# Fitting a nanobody to ribonuclease VapC

The surface of ribonuclease VapC covered by this nanobody lies in the C-terminal part of the protein. Neighboring helices present leucine, isoleucine and alanine side chains, and beside them a short helical turn containing proline runs into a loop.

The target sequence: MYILDTNVISAVRRPDRAPKVAAWLRGKAEQDLFLSVITLGEIERGIRLQDPRDPDFARDLRVWLDRTVLMFSDRLLPFEAEDARIWGQLSAAIGHNGADLMIAASALRHGATVVTGNVSDFAPTGAMLENPF

The starting nanobody: QVQLQESGGGLVQAGGSLRLSCTYSGQTSSIVAFGWFRQAPGKERETVATINAIVGIPQYADAVKGRFTISRDNAKDTVYLEMNSLKPEDTAVYYCASWSIRSTTGEFENWGQGTQVTVSS

In silico complex, binder last:
């Protein structure tokens, strides 16, 4: 079970620009690939920040995000009470409350591996990590 | 720095049980996870079980699920591996390892010396 971070799911949109990540994704069963609802929130935030700078690009990203949500509809992880309690423990121990800790909490809850290019952001959580880049 | 020392290895018959211990010392407040690993002759080292030191959640390799239990006793500065229903394929050197909060690589960096487990058929 793999939870894809934002930089990994972006490779699905442009696989020719991230060939190592694309090869990694092809090597995995699609049923083992999951997306956190927290990552949807992060992408939505990024689109809204892009809108005043490049509205055409922001619109294209919204279309892509909508298709991505449909693609992952049966593999989209909710953030529930158990996730929130784990997140609280991580936040207290590490000293911040960022979205990476919420994703790590879900990974620990499900016995999943976080797939990310930003290993240093996740390493203090003790969650299992894999870097496809 | 963190120091780890394994004990409790030995010879056991198939179907038997064994408990491994890993005593840790040093800068132990920096530890975010512990793990048990094993290496059989001619094989690569593999993960057996891990336990998150912050939230206490264990994870297991498929080959040992339902047979092995990882646990931690904070009062004794010790991590355990309770091994039940042992099989000859469980024969290996078992290593305890820890993962530091300061790690930037996402790898277990501190290792014990290992303890031999031999399961006779």
């Amino acid at each position: 079970m793999y939870i894809l971070d934002t930089n990994v799911i972006s490779a699905v949109r442009r696989p020719d620009r991230a060939p190592k990540v694309a090869a990694w994704l092809r090597g995995k069963a699609e049923q083992d690939l999951f997306l956190s609802v927290i990552t949807l929130g992060e992408i939505e935030r990024g689109i809204r920040l892009q809108d005043p700078r490049d509205p055409d690009f922001a619109r294209d990203l919204r279309v892509w995000l909508d298709r991505t949500v449909l693609m992952f509809s049966d593999r989209l992880l909710p953030f529930e009470a158990e996730d929130a309690r784990i997140w609280g423990q991580l936040s207290a121990a590490i000293g911040h409350n960022g979205a990476d800790l919420m994703i790590a909490a879900s990974a620990l809850r499900h016995g999943a591996t976080v797939v990310t290019g930003n290993v240093s952001d996740f390493a203090p959580t003790g969650a299992m990590l894999e870097n496809p880049f | 720095q963190v120091q780890l020392q394994e004990s409790g290895g030995g010879l056991v018959q198939a179907g038997g049980s064994l408990r491994l211990s890993c005593t840790y010392s040093g800068q132990t407040s920096s530890i975010v996870a512990f793990g048990w690993f094993r290496q059989a002759p001619g094989k690569e080292r593999e993960t057996v079980a891990t336990i998150n030191a912050i939230v206490g959640i264990p994870q297991y390799a498929d080959a040992v699920k339902g047979r092995f239990t990882i646990s931690r006793d904070n009062a004794k500065d010790t991590v355990y591996l309770e091994m039940n229903s042992l099989k000859p394929e469980d024969t290996a050197v078992y290593y305890c390892a820890s993962w530091s909060i300061r790690s930037t690589t996402g790898e277990f960096e501190n290792w014990g010396q290992g303890t031999q487990v031999t399961v006779s058929s």

Residues are numbered sequentially along each chain, not by an antibody scheme. All structures and effects here come from computation, not experiment. Each step mutates the best design so far, called the parent.

At the start, the binder's CDR2 lies across target Ile86, Gln89, Leu90, Ala93 and Leu108. CDR1 and CDR3 meet the turn and loop, from target Ala123 to Leu129.

## The CDR3 rim and the CDR2 face

The first step is Thr104Pro, at a CDR3 threonine that only grazes target Val119. The mutation weakens predicted affinity, and the starting design stays. No reliable pose emerges, so contacts cannot explain the loss, though proline may restrict the loop's shape.

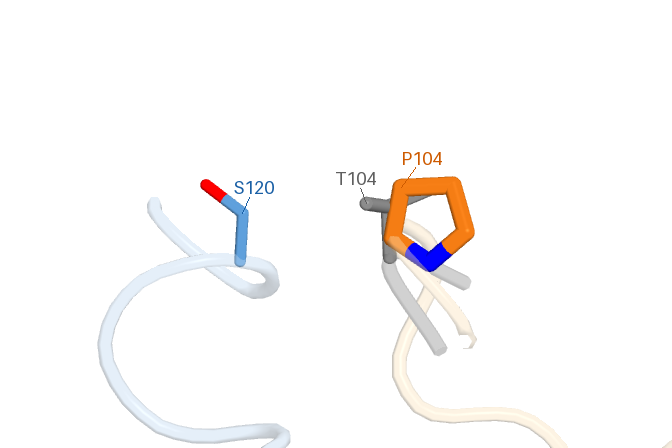
Thr104Pro near target Ser120, with the old side chain in gray, the new one in orange and the target in blue. The close-ups each come from a single predicted structure, whose polar contacts are dashed; only those that persist from model to model count as bonds in the text.

Next comes Asn52Leu/Trp99Tyr. In CDR2, Asn52 rests against target Leu108 and hydrogen-bonds to the backbone of Thr125, while Trp99 in CDR3 covers target Ala123, Gly126, Ala127 and Leu129. The pair's computed affinity trails the parent's by a wide margin, and the binder cannot be placed with confidence. Leucine's side chain cannot make the asparagine's hydrogen bond, but either mutation could be responsible.

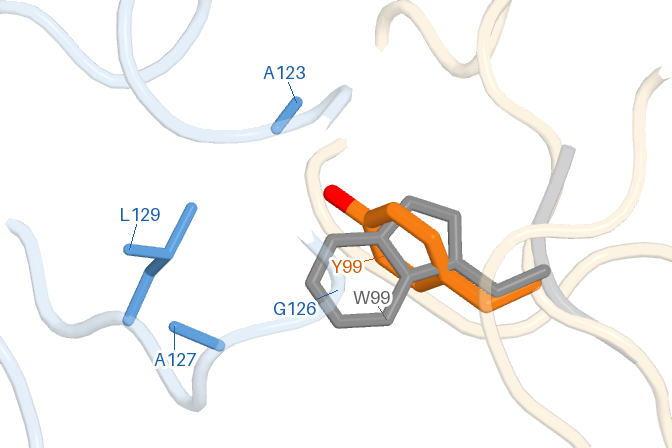
Trp99Tyr, laid onto the parent's pose, with target Ala123, Gly126, Ala127 and Leu129.

Ile54Leu changes a CDR2 residue that sits against target Leu90 and Ala93. This binder is predicted to underperform the parent badly, and it has no dependable pose. The two side chains are equally large and similarly hydrophobic, which suggests that the position of the branch matters.

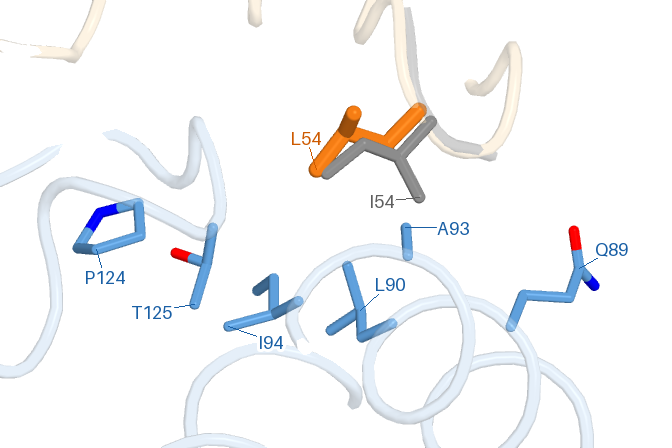
Ile54Leu among target Gln89, Leu90, Ala93 and Thr125.

Ile57Phe alters the CDR2 side chain touching target Ile86 and Leu108. Against the parent, modelled binding is far weaker. The variant's placement is uncertain, but a rigid aromatic ring may be too large for the space between these helices.

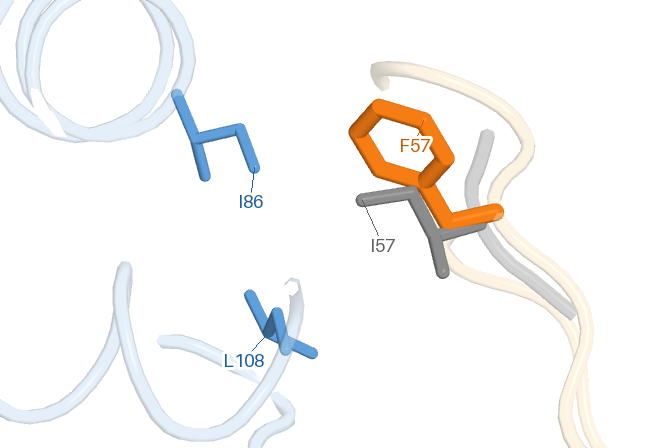
Ile57Phe, overlaid on the parent's pose, with target Ile86 and Leu108.

## Along the target's turn and loop

Thr105Arg replaces a CDR3 threonine that brushes target Val119. Predicted affinity stays about where it was, and the parent is kept. Arginine makes the same glancing contact, so its extra length and charge probably go into solvent.

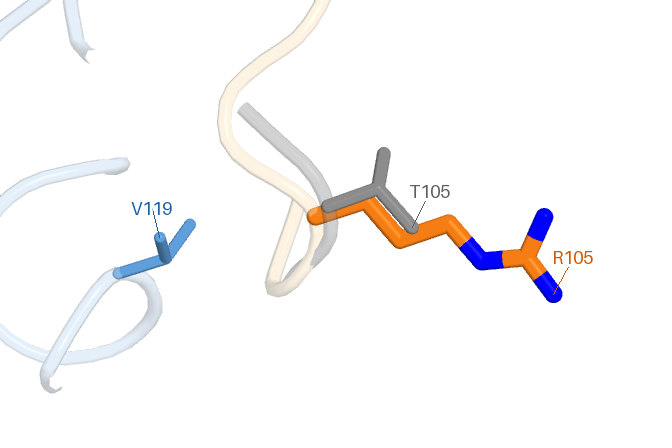
Thr105Arg beside target Val119.

Val32Glu changes the CDR1 residue lying against target Gly126. Its expected affinity falls far short of the parent's, with no convincing pose. Glycine offers only backbone, so a glutamate here would probably shed water without finding a positive partner.

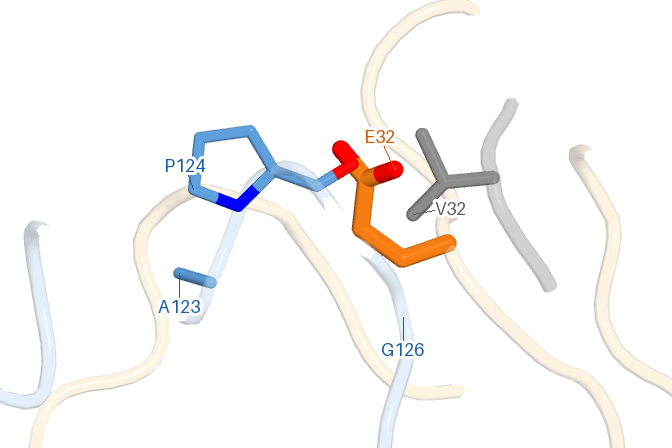
Val32Glu with target Ala123, Pro124 and Gly126.

Trp99Leu returns to the tryptophan spread over target Ala123, Gly126, Ala127 and Leu129. This binder is predicted to outbind the parent, and it takes over that role.

Leucine only skims target Ala123 and Gly126, and the binder loses the contacts of Val32 with target Gly126 and Ile101 with target Pro124. However, binder Ile54 reaches target Gln89, and binder Gln59 hydrogen-bonds to the target backbone at Ala107 and Ala112. Trading the large ring for a compact aliphatic side chain may let CDR2 settle closer.

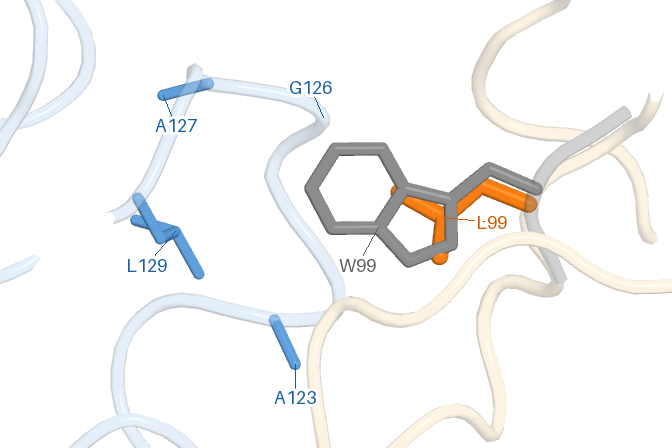
Trp99Leu with target Ala123, Gly126, Ala127 and Leu129.

## The helix face and its borders

Val55Phe changes a CDR2 valine nestled against target Ile86, Gln89 and Leu90. Compared with the Leu99 parent, computed binding is much weaker. No trustworthy pose is found, but the valine plausibly sits too close to the helix to leave room for a ring.

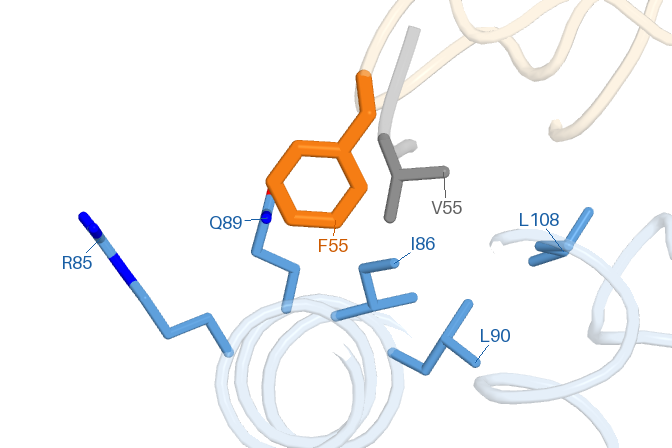
Val55Phe, laid onto the parent's pose, with target Ile86, Gln89, Leu90 and Leu108.

Ser103Asn alters a CDR3 serine in light contact with target Ala123 and Pro124. It improves predicted affinity and is carried forward with Leu99.

Asparagine touches the same residues just as lightly. Elsewhere, binder Val32 meets target Pro124, Thr50 meets target Met128 and Ile101 meets target Ile94, while Gln59 loses its hydrogen bond to target Ala107. The local contacts do not explain the gain, which may come from a small adjustment of the loops.

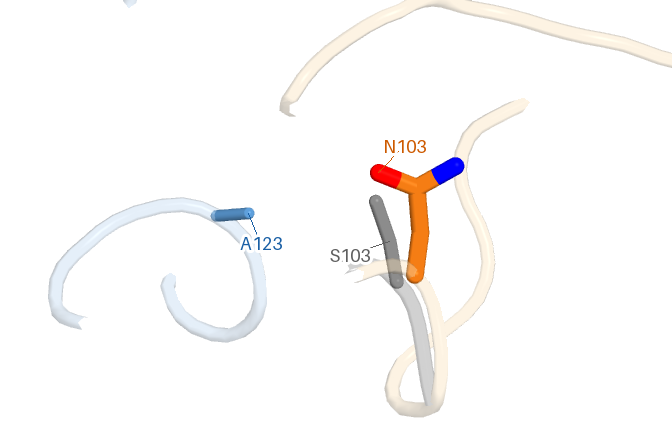
Ser103Asn beside target Ala123.

The next step is Gln59Ser/Ile101Lys. In the parent, Gln59 lies against target Leu108 and Met128 and hydrogen-bonds to the backbone of Ala112 and Met128, while Ile101 touches target Ile94. The pair's modelled affinity exceeds the parent's, so both mutations are kept.

Ser59 only grazes target Gly111, and Lys101 brushes target Ala123 and Pro124. Binder Asn52 gains a hydrogen bond to the backbone of target Gly126, and Leu99 closes onto that glycine. Binder Ile54 trades target Gln89 and Ala93 for Thr125, and Thr50 eases away from target Met128. A better seat at the center may outweigh the lost contacts, though neither mutation can be credited alone.

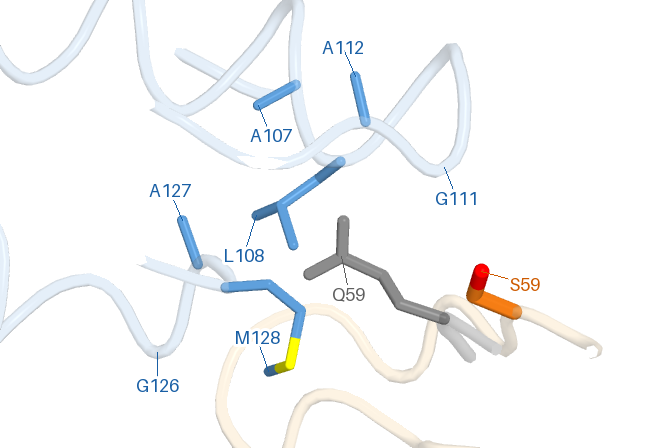
Gln59Ser with target Leu108, Gly111, Ala112 and Met128.

## Around target Gly126 and Met128

Ala33Val enlarges a CDR1 residue just within reach of target Gly126 and Met128. The binder is expected to underperform the parent and is set aside.

Valine presses against target Pro124 and Gly126, and the pose shifts. Binder Thr47 and Thr50 reach target Met128, and Thr50 hydrogen-bonds to the Gly126 backbone. In exchange, binder Asn52 loses its own bond to Gly126 and its contact with target Leu108, and Val32 leaves Gly126. The added bulk seems to push the binder out of a better arrangement.

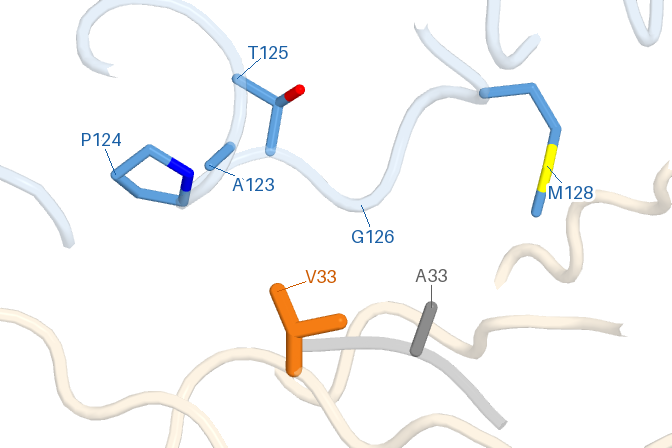
Ala33Val with target Pro124, Gly126 and Met128.

Thr50Asp/Ile54Gln changes two CDR2 residues: Thr50 skims target Met128, and Ile54 rests on target Leu90 and Thr125. Relative to the parent, predicted binding is far weaker, and the pose is unresolved. Both mutations bring more polar groups to hydrophobic neighbors, a likely cost that cannot be divided between them.

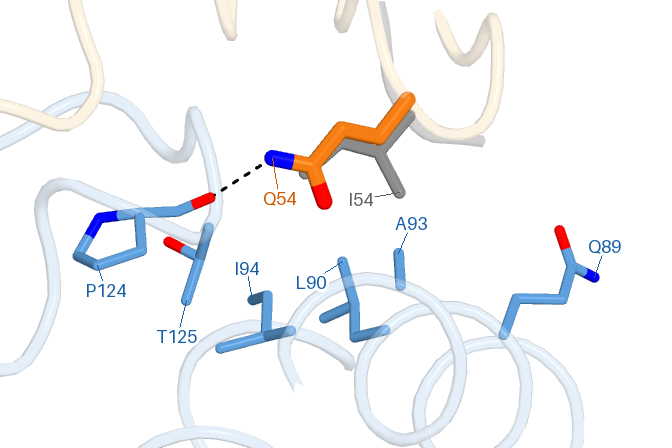
Ile54Gln among target Leu90, Ala93, Pro124 and Thr125.

Ala33Val/Ala53Val revisits the alanine near target Gly126 and Met128, along with a CDR2 alanine that has no consistent target contact. The pair lowers computed affinity relative to the parent.

Val53 finds no lasting partner, while Val33 again meets target Pro124 and Gly126 in a shifted pose. Binder Asn52 picks up a backbone hydrogen bond at target Pro124 but loses its hold on Gly126 and Leu108. The resemblance to Ala33Val alone suggests that position 33 drives the loss.

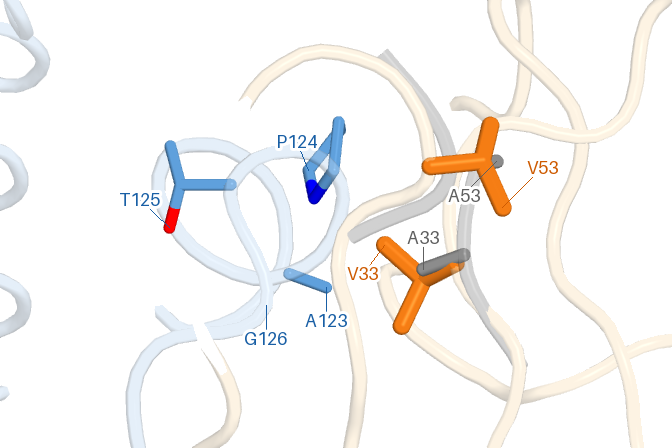
Ala33Val/Ala53Val, with the parent laid onto the new pose, beside target Ala123, Pro124, Thr125 and Gly126.

## From the Val119 edge to the center

Thr50Leu/Asn103Ser changes two lightly engaged residues, Thr50 near target Met128 and Asn103 near target Val119, Ser120 and Ala123. Predicted affinity roughly equals that of the parent, which stays. Leu50 makes firmer contact with Met128, and Ser103 keeps the same faint contacts. Since asparagine was favored earlier, a gain at 50 may offset a loss at 103, but this step cannot separate them.

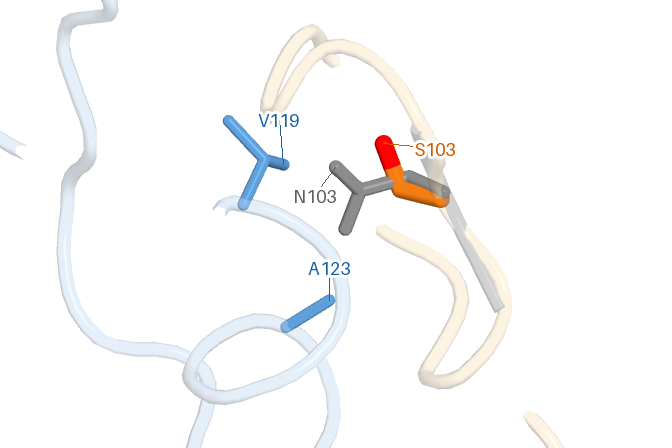
Asn103Ser with target Val119 and Ala123.

Ser100Leu/Asn103Ile makes CDR3 more hydrophobic, replacing a serine that grazes target Ala123 and the asparagine beside target Val119, Ser120 and Ala123. This binder is modelled to fall far behind the parent.

Leu100 has no stable target contact, and Ile103 only brushes Ala123. Binder Thr104 now leans on target Val119 and Ser120, but Asn52 loses its hydrogen bond to target Gly126, Leu99 its close contact there, and Phe108 its contact with target Met128. The loop appears to gain at the edge at the center's expense.

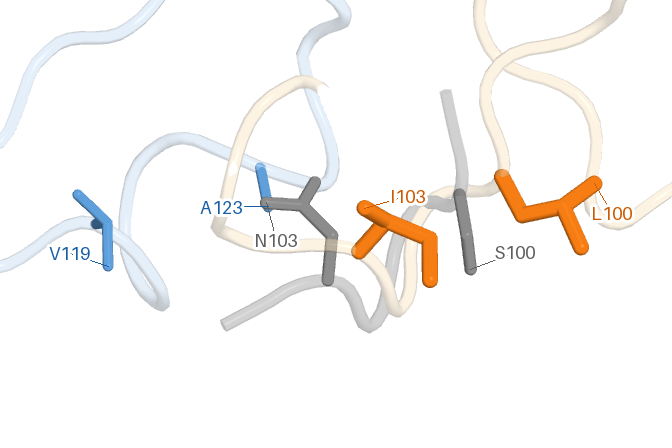
Ser100Leu/Asn103Ile with target Val119 and Ala123.

Asn52Ser shortens the residue that touches target Leu108 and hydrogen-bonds to the backbone of Thr125 and Gly126. Versus the parent, expected binding is far weaker.

Serine makes only slight contact with target Leu90, Thr125 and Gly126, and the pose moves. Binder Thr47, Thr50 and Ile54 find new contacts, but Val32 and Leu99 slip from target Gly126, and Ile54 from target Thr125. Serine is polar, yet probably too short to make asparagine's bonds.

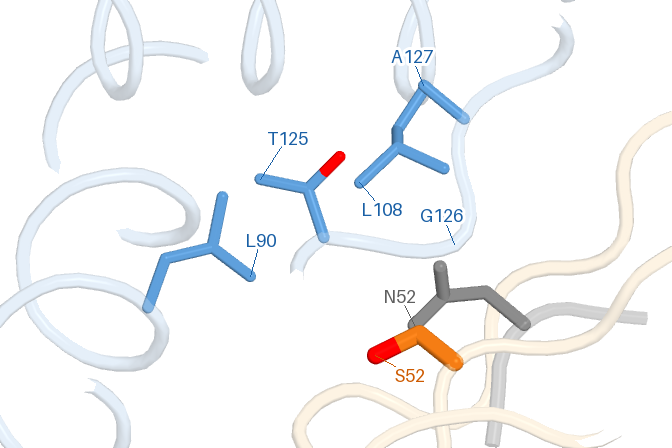
Asn52Ser with target Leu90, Leu108, Thr125 and Gly126.

## What VapC wants from a binder

The best design carries Gln59Ser/Trp99Leu/Ile101Lys/Ser103Asn. It is predicted to bind far better than the start, and its interface is modelled with confidence.

Its sequence: QVQLQESGGGLVQAGGSLRLSCTYSGQTSSIVAFGWFRQAPGKERETVATINAIVGIPSYADAVKGRFTISRDNAKDTVYLEMNSLKPEDTAVYYCASLSKRNTTGEFENWGQGTQVTVSS

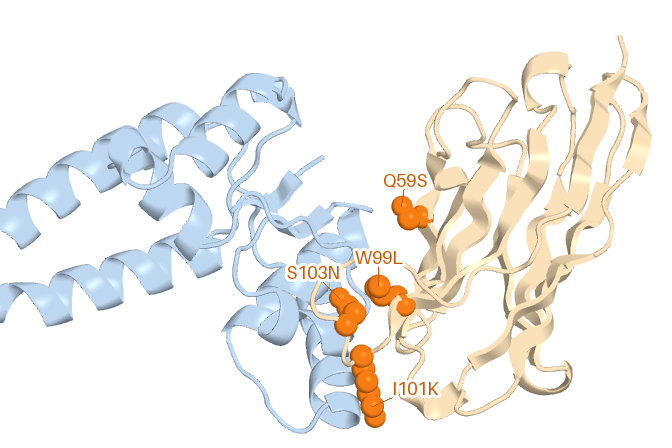
The final complex, with the target pale blue, the binder pale orange and the side chains that differ from the start as orange spheres.

The predictions favor compact hydrophobic side chains around a polar anchor. That anchor is binder Asn52, which bonds to the target backbone at Thr125 and Gly126. Beside it, the beta-branched Ile54, Val55 and Ile57 cover target Ile86, Gln89, Leu90, Leu108 and Thr125. Over target Pro124 and Gly126, the favored binder residues are valine at 32, a small alanine at 33 and leucine rather than tryptophan at 99, while Phe108 covers target Met128. At the margins, the predictions favor polar residues: Asn103, and Ser59 together with Lys101.

They disfavor aromatic rings at binder positions 55 and 57, a negative charge at 32, more bulk at 33, a shorter side chain at 52, proline at 104 and even leucine at 54. In these models, new contacts elsewhere do not make up for loosening Asn52's hold on the target backbone.